# Reading the interface of a minibinder against an AraC/XylS-type domain

The target, an HTH araC/xylS-type domain-containing protein from Acidobacteriota (possibly one domain of it): MNKADSRDTADRLSAIVANSLDTQAKTQDLARQAYQSRTQFHRLFRIVVEETPGAMRRRLLLERAAYQLAHTGMSVTDVALDANYGSLEAFTRGFRKAFRISPSLYRRMRDPHFH

The starting design, a 65-residue minibinder with two helices joined by a loop: MANLSLAEKVVLLRKAYNNFKAAYDPFMAAIRDMSVPPEEVDRLFAEKYAEAKIFESVSEFLASA

Structure prediction before any mutation:
């Protein structure tokens, strides 16, 4: 179990975020550094994660959609909207590409009667 | 926080990603295994969701810092 490692990492990341909100007096330096950091960050992200941030976000939203289909009463249309798809057809394609079956079939296969 | 070195940014991103992957991989296995009880899928989702939020916050901070 990685609870202790996760907590330590979360504490450090929270401190970094909190510190970044403190610095008003350096607004112009921060803007310039943020631009340079964003360019460098995108390079690092692709090296470390091996996909773009947008692709990763889309994948994570589809996983959440799979969870919602299996564990909530949300309609497939509402799940699609929550996953930032503009249409049910687009959501169905993206979901099928990631999970190899349609959202409706996935929900049916995860029927809670299989406890 | 204008003073993170490149090496510090790499370490933070890699640690956040590795922590996320450690929660993500069991969750993905569970949603593909129809024999896993719904309560266990829910627990794994919650753990993965928590790490994904941390990773997302780190990523947004590093992209703007």
């Amino acid at each position: 179990m990685n609870k202790a490692d996760s907590r330590d990492t979360a504490d450090r990341l929270s401190a970094i975020v909190a510190n970044s909100l403190d610095t008003q007096a350096k607004t112009q330096d921060l803007a310039r550094q943020a631009y340079q950091s964003r360019t460098q960050f995108h390079r690092l992200f692709r090296i470390v994660v091996e996909e773009t941030p947008g692709a990763m976000r889309r994948r994570l939203l589809l996983e959440r959609a799979a969870y919602q289909l299996a564990h909530t009463g949300m309609s497939v249309t509402d799940v699609a909207l929550d996953a930032n798809y503009g249409s049910l057809e687009a959501f169905t394609r993206g979901f099928r590409k990631a999970f190899r079956i349609s959202p409706s079939l996935y929900r049916r296969m995860r029927d809670p009667h299989f406890h | 926080m204008a003073n993170l070195s490149l090496a510090e940014k790499v370490v933070l991103l890699r640690k956040a990603y590795n922590n996320f992957k450690a929660a993500y991989d069991p969750f993905m296995a569970a949603i593909r295994d129809m024999s896993v009880p719904p309560e266990e899928v829910d627990r794994l989702f919650a753990e993965k969701y928590a790490e994904a939020k941390i990773f997302e916050s780190v990523s947004e901070f590093l992209a703007s810092a």

The site lies along the target's helices. At one end, S37, R38 and Q40 border a hydrophobic patch of F41, L44, F45, V48 and V49. In the middle, M56 and L60 sit beside the charged R59, E63 and R64. The other end comprises A66, Y67, A70, H71, Y106, M109 and R110.

All structures and outcomes here come from computer prediction, with nothing measured in the laboratory. Each variant is made from the template, meaning the best design so far, and is compared with it. Changes always refer to binder residues.

## 1. A2E

Problem: What does A2E do by adding a negative charge to the binder's N-terminal loop?

Solution: Predicted binding is unchanged. Neither design settles into a reliable position on the target, so there are no contacts to interpret. The starting design remains the template.

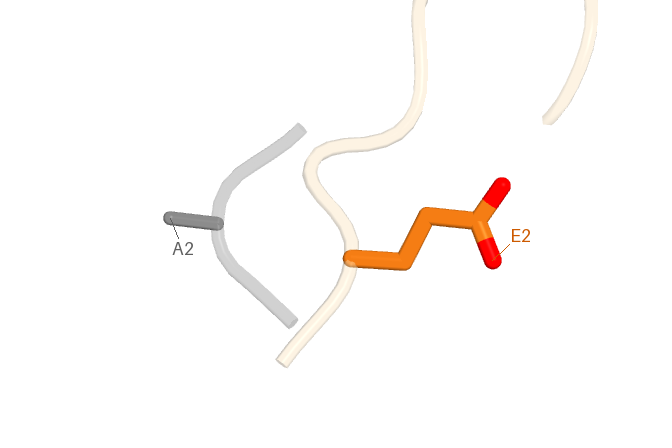
A2E, with the old side chain gray and the new one orange; target residues, blue in the close-ups, are too distant to be drawn here. Only one of the repeated predictions is pictured each time, with dashes for its possible hydrogen bonds; the text follows the consensus of the predictions, so the two can differ.

## 2. V41T

Problem: V41T replaces a methyl group with a hydroxyl in helix 2. Does the extra polarity matter?

Solution: The variant scores about level with the template and is set aside. Threonine keeps valine's branched shape, and the binder's placement is uncertain with either.

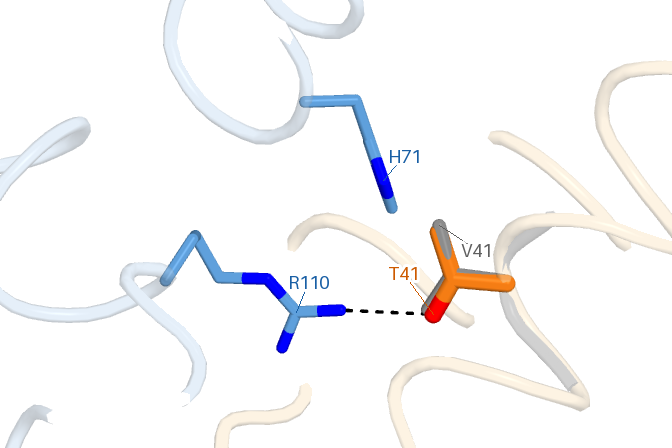
V41T with target residues H71 and R110.

## 3. M1S

Problem: What follows when M1S makes the first residue small and polar?

Solution: Predicted affinity stays about the same. The model still cannot place the binder with confidence, and methionine stays.

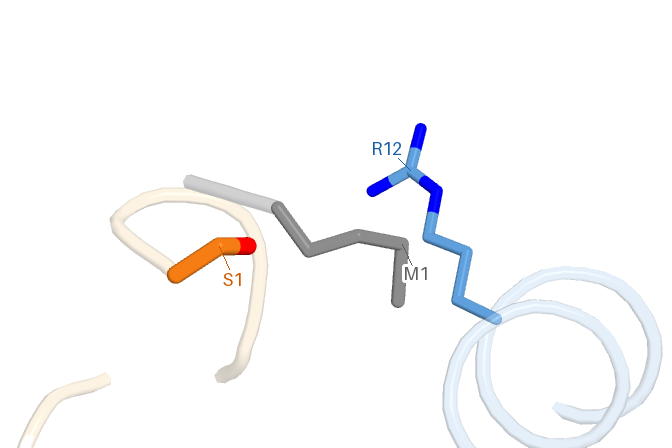
M1S with target residue R12.

## 4. E39Y

Problem: How does E39Y, an aromatic ring in place of an acid in helix 2, compare?

Solution: Predicted binding is again unchanged. Tyrosine offers more surface for packing, but no dependable arrangement emerges, so the change is left out.

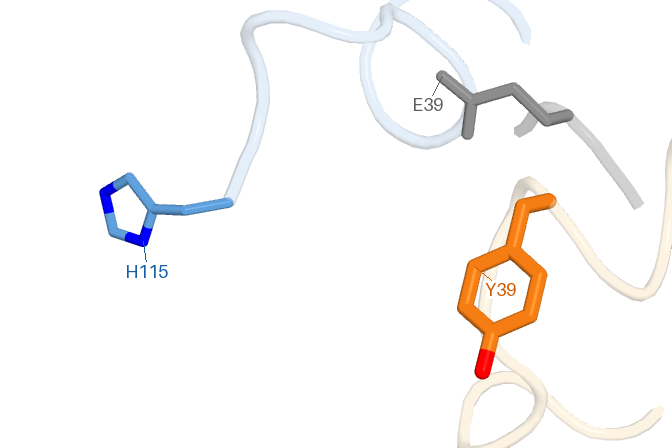
E39Y with target residue H115.

## 5. A52Q

Problem: A52Q puts a longer, amide-tipped side chain midway along helix 2. What is the effect?

Solution: The modelled interface improves greatly. The binder now takes a well-defined position, with Q52 resting against the target's L60. Glutamine's methylene groups probably reach a hydrophobic surface that alanine is too short to cover, a reminder that polar residues can also pack. A52Q enters the template.

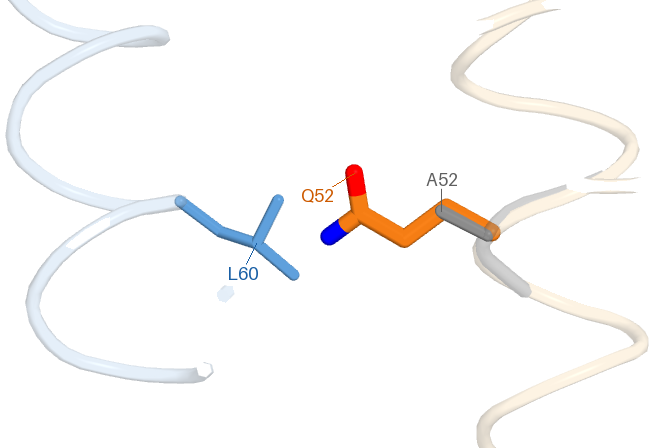
A52Q with target residue L60.

## 6. F20Y/A63L

Problem: F20Y/A63L adds a hydroxyl in helix 1 and enlarges a side chain near the end of helix 2. How does the pair fare?

Solution: It scores far below the template and is dropped. In the template, binder F20 lies against target M56, while binder A63 touches target F41 and makes a backbone hydrogen bond to S37. The variant has no reliable placement. A hydroxyl may be costly to bury beside methionine, or leucine may crowd a close approach, but the two effects cannot be separated.

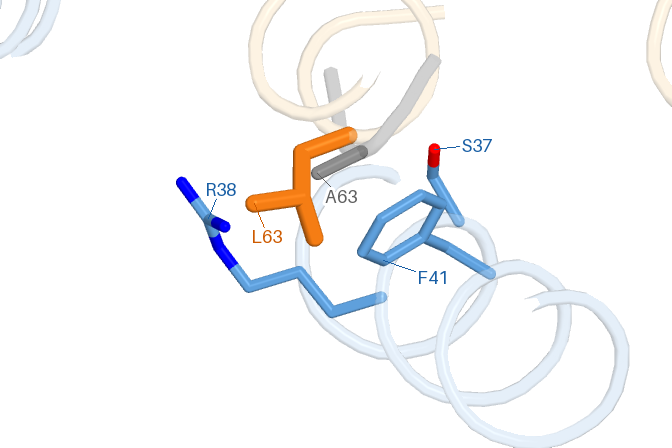
A63L with target residues S37, R38 and F41.

## 7. K9E

Problem: What happens when K9E reverses a charge in helix 1?

Solution: Predicted binding is reduced. Binder K9 hydrogen-bonds to the target's Q40, whereas glutamate only grazes Q40 and L44. The backbone bond from binder A63 to target S37 also disappears. Lysine's length and ability to donate hydrogen bonds probably suit this edge of the site, and it is retained.

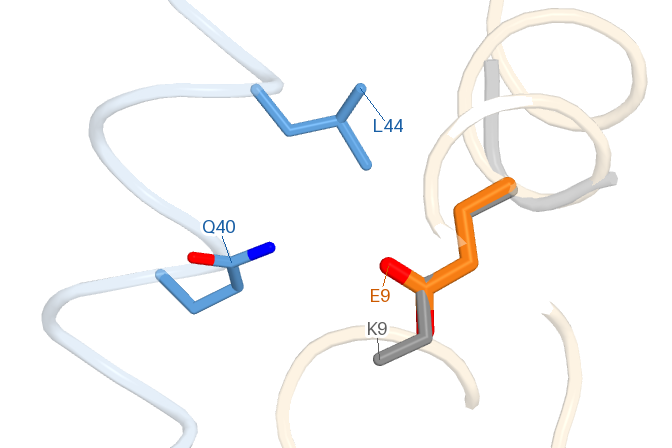
K9E with target residues Q40 and L44.

## 8. D33Q

Problem: D33Q removes a negative charge from the connecting loop. Does the prediction move?

Solution: The modelled interface holds steady. Both residues hydrogen-bond to the target's R110 through the backbone, which may explain why the side chain matters little. The template keeps D33.

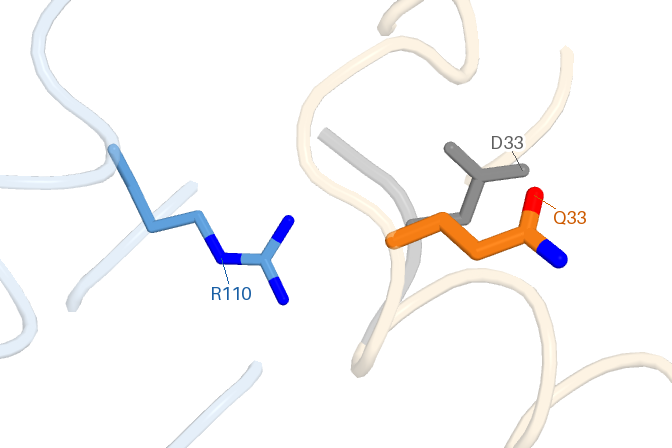
D33Q with target residue R110.

## 9. D42Q/A65T

Problem: What comes of D42Q/A65T, which neutralizes an acid in helix 2 and puts threonine at the C-terminus?

Solution: Predicted affinity increases. Binder position 42 trades a hydrogen bond to target Y67 for packing against it, while binder V41 loses touch with that ring. Binder T65 gains a backbone hydrogen bond to target S37, which alanine only brushes. That bond may secure the chain's end, though neither change is tested alone. Both are carried forward.

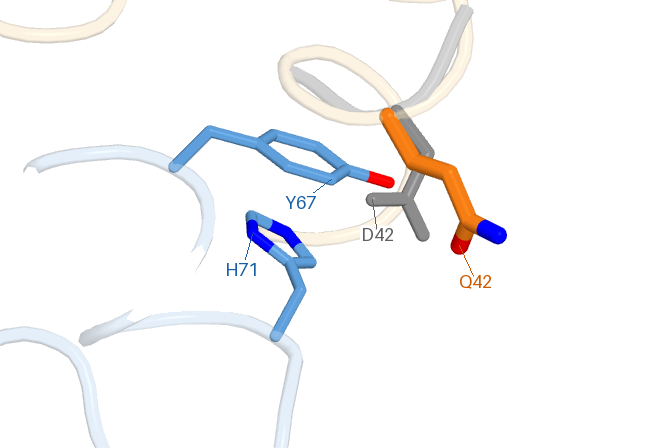
D42Q with target residues Y67 and H71.

## 10. S59R

Problem: S59R places a long, positive side chain late in helix 2. What is the result?

Solution: The modelled interface deteriorates sharply. Serine sits against the target's F41; arginine reaches both F41 and F45, and binder K9 gains contact with target L44. These added contacts do not explain the decline. One possibility is that a bulky, charged group fits poorly against this hydrophobic patch. S59 stays.

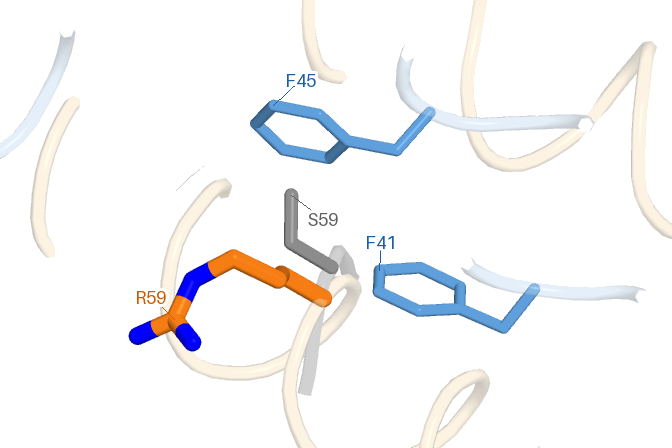
S59R with target residues F41 and F45.

## 11. A30D

Problem: How does the design respond to A30D, an acid near the end of helix 1?

Solution: The variant scores below the template and is discarded. Alanine makes a backbone hydrogen bond to target R110, but aspartate hardly meets that arginine despite its opposite charge. Binder V36 also loses its backbone bond to R110, and binder I31 leaves target E63. Aspartate, a poor helix former, may disturb the turn into the loop.

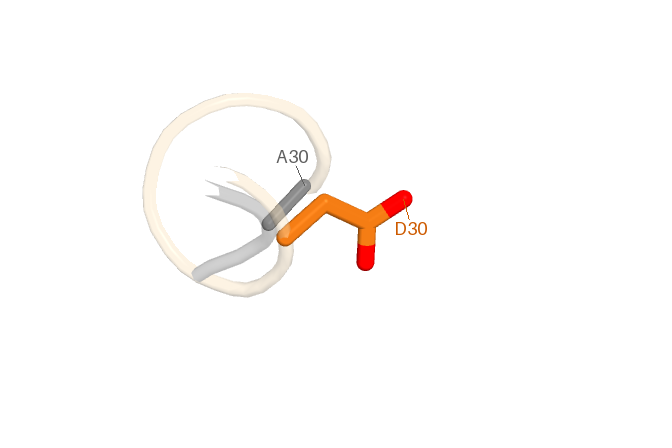
A30D, with no target residue near enough to be drawn.

## 12. K9E/M34D

Problem: K9E/M34D puts one acid in helix 1 and another in the connecting loop. What do they do together?

Solution: Predicted binding is greatly reduced. Binder position 9 again loses its hydrogen bond to target Q40. Methionine at 34 covers the target's Y106, M109 and R110, whereas aspartate keeps only R110. The binder shifts, and its P38 loses a backbone bond to target H71. K9E alone costs less on an earlier template, suggesting that losing methionine's nonpolar packing adds to the damage. Neither change is kept.

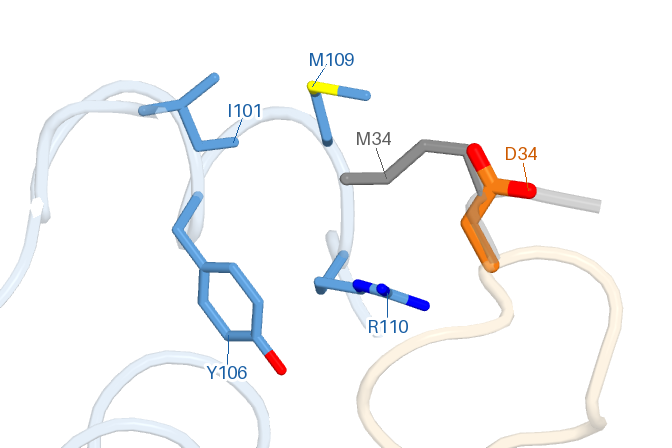
M34D with target residues I101, Y106, M109 and R110.

## 13. S59I

Problem: What if helix 2 takes a branched, hydrophobic residue through S59I?

Solution: Predicted affinity decreases steeply. Isoleucine touches target F45 as well as serine's partner F41, and binder Q42 gains target H71. However, binder L13 and F55 both lose target F45, and binder A30 loses its backbone bond to target R110. Since charged and hydrophobic replacements both fare badly, size is the likelier shared cause. The template keeps serine.

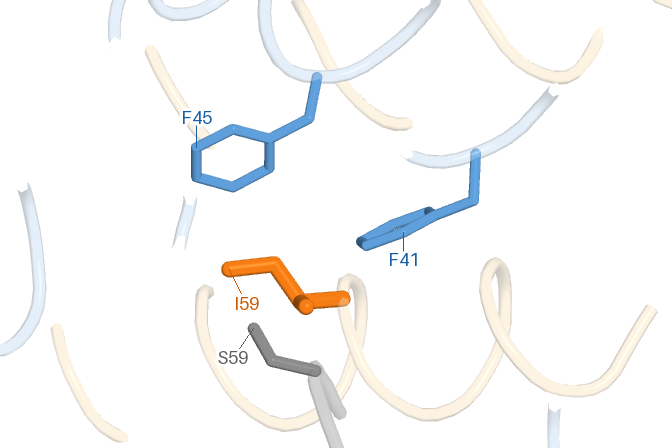
S59I with target residues F41 and F45.

## 14. I31F

Problem: I31F exchanges a branched side chain for an aromatic one at the end of helix 1. How does it compare?

Solution: It scores above the template. Isoleucine contacts the target's E63 and F99, with a backbone hydrogen bond to Y106. Phenylalanine instead lies among A66, Y67, A70, H71 and R110, with a backbone bond to R110. Binder V41 regains target Y67, although binder A30 and D33 lose their backbone bonds to R110 and binder R32 leaves F99. The ring's broad packing seems to outweigh those losses, and I31F joins the template.

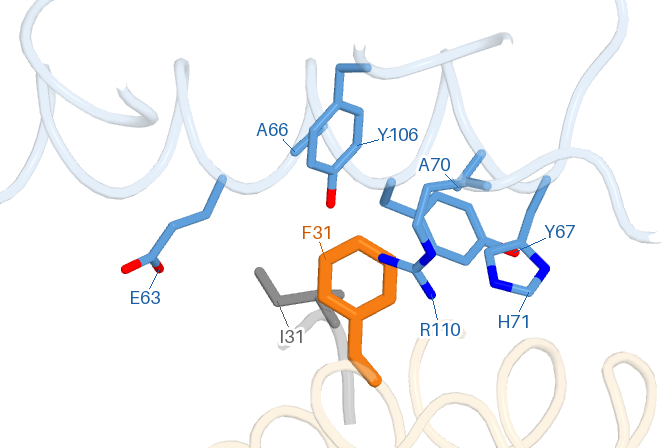
I31F with target residues E63, A66, Y67, A70, H71, Y106 and R110.

## 15. L6F/V10L

Problem: What does L6F/V10L do by enlarging two hydrophobic residues early in helix 1?

Solution: Predicted binding is essentially unchanged. Binder position 6 extends from target Q40 to R43, L44 and I47 as well, while position 10 adds target I47 and V48 to L44. The contacts do not show why this wider coverage brings no gain. The template stays as it is.

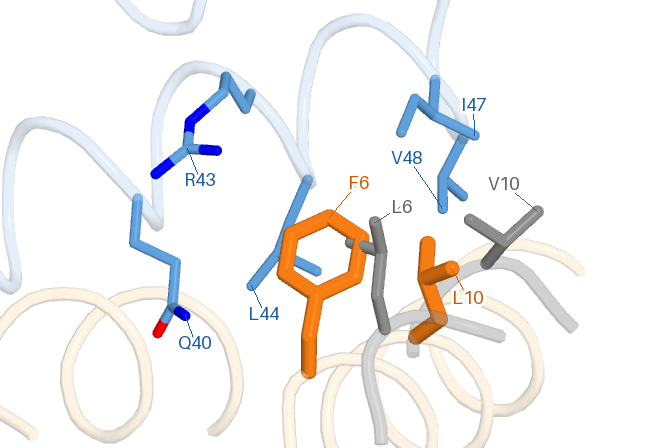
L6F/V10L with target residues Q40, R43, L44, I47 and V48.

## 16. M28N/Q42H

Problem: M28N/Q42H introduces a short amide in helix 1 and an imidazole ring in helix 2. What is the net effect?

Solution: The modelled interface deteriorates. Binder Q42 now only skims target Y67 and H71, whereas histidine hydrogen-bonds to the first and leans on the second. But asparagine gives up methionine's contact with target E63 without finding a steady partner, and binder Y24 loses target L60. Thinner central packing may outweigh the new bond, although neither change is isolated. Both are dropped.

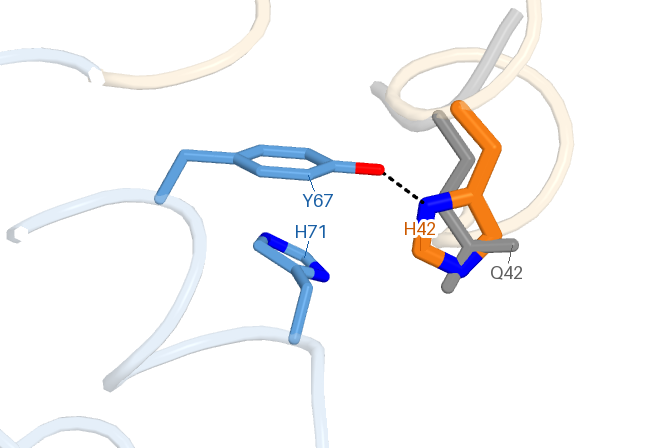
Q42H with target residues Y67 and H71.

## 17. K9M/F55E

Problem: K9M/F55E removes a positive charge from helix 1 and adds a negative one to helix 2. Where does it rank?

Solution: The variant scores far below the template and is rejected. Its position on the target becomes uncertain. Methionine cannot reproduce binder K9's hydrogen bond to target Q40, and glutamate puts a charge where binder F55 meets target F45 and M56. Burying a carboxylate there is probably costly, but either change could contribute.

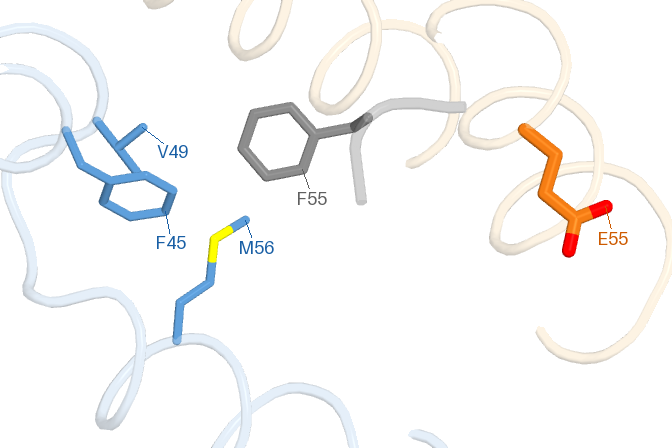
F55E with target residues F45, V49 and M56.

## 18. A2V/L13F

Problem: What results from A2V/L13F, which adds bulk in the N-terminal loop and in helix 1?

Solution: Predicted affinity is about the same. Binder position 2 has no lasting contact either way. Leucine at 13 already meets the target's L44, F45 and V48, and phenylalanine adds F41 and V49. Leucine may cover this patch well enough, and neither change is adopted.

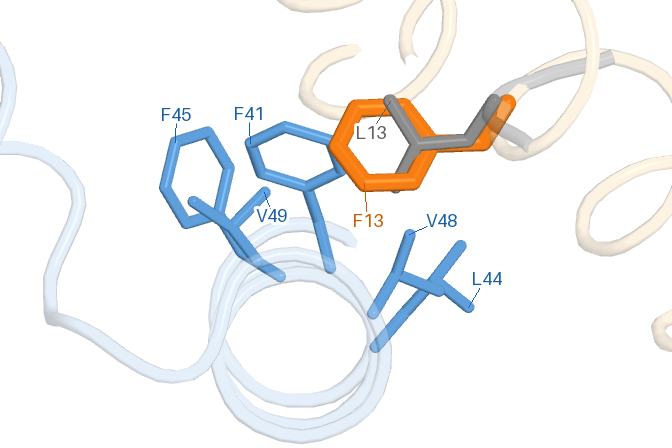
L13F with target residues F41, L44, F45, V48 and V49.

## The resulting design

The best design carries I31F/D42Q/A52Q/A65T, scores far above the start and has a confidently predicted interface.

Its sequence: MANLSLAEKVVLLRKAYNNFKAAYDPFMAAFRDMSVPPEEVQRLFAEKYAEQKIFESVSEFLAST

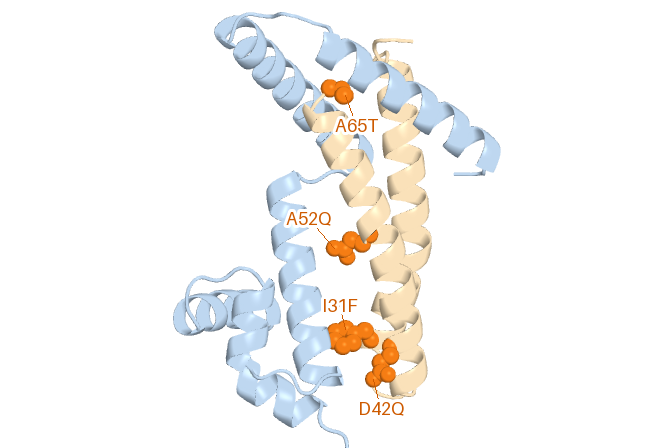
The whole final complex, with the target pale blue, the binder pale orange and the side chains that differ from the start as orange spheres.

## What this target wants from a binder

The predictions favor nonpolar packing along the site, supported by hydrogen bonds. In the middle, they favor a side chain at binder position 52 long enough to reach target L60, as glutamine does. Nearby, binder F20 and F55 cover target M56, and binder M28 rests against target E63. Binder Y24 hydrogen-bonds to target R59 and E63, and binder Y49 to target R64, though no variant changes either tyrosine.

Around target Y67, the predictions favor phenylalanine over isoleucine at binder position 31, with binder F27, V41 and F45 sharing that tyrosine. Across the hydrophobic patch, binder V10, L13 and Y17 supply nonpolar cover, while position 59 does best kept small. At its edge, lysine is preferred at binder position 9, where it bonds to target Q40. Binder Q42 and T65 are favored as a pair.

The predictions disfavor bulk at binder position 59 and acids at 9 and 30. Paired changes also suggest caution with acids at 34 and 55, added polarity at 20 and 28, and a larger residue at 63. They favor side chains that fit the available space and preserve their neighbors' packing, since touching more of the target does not by itself improve predicted binding.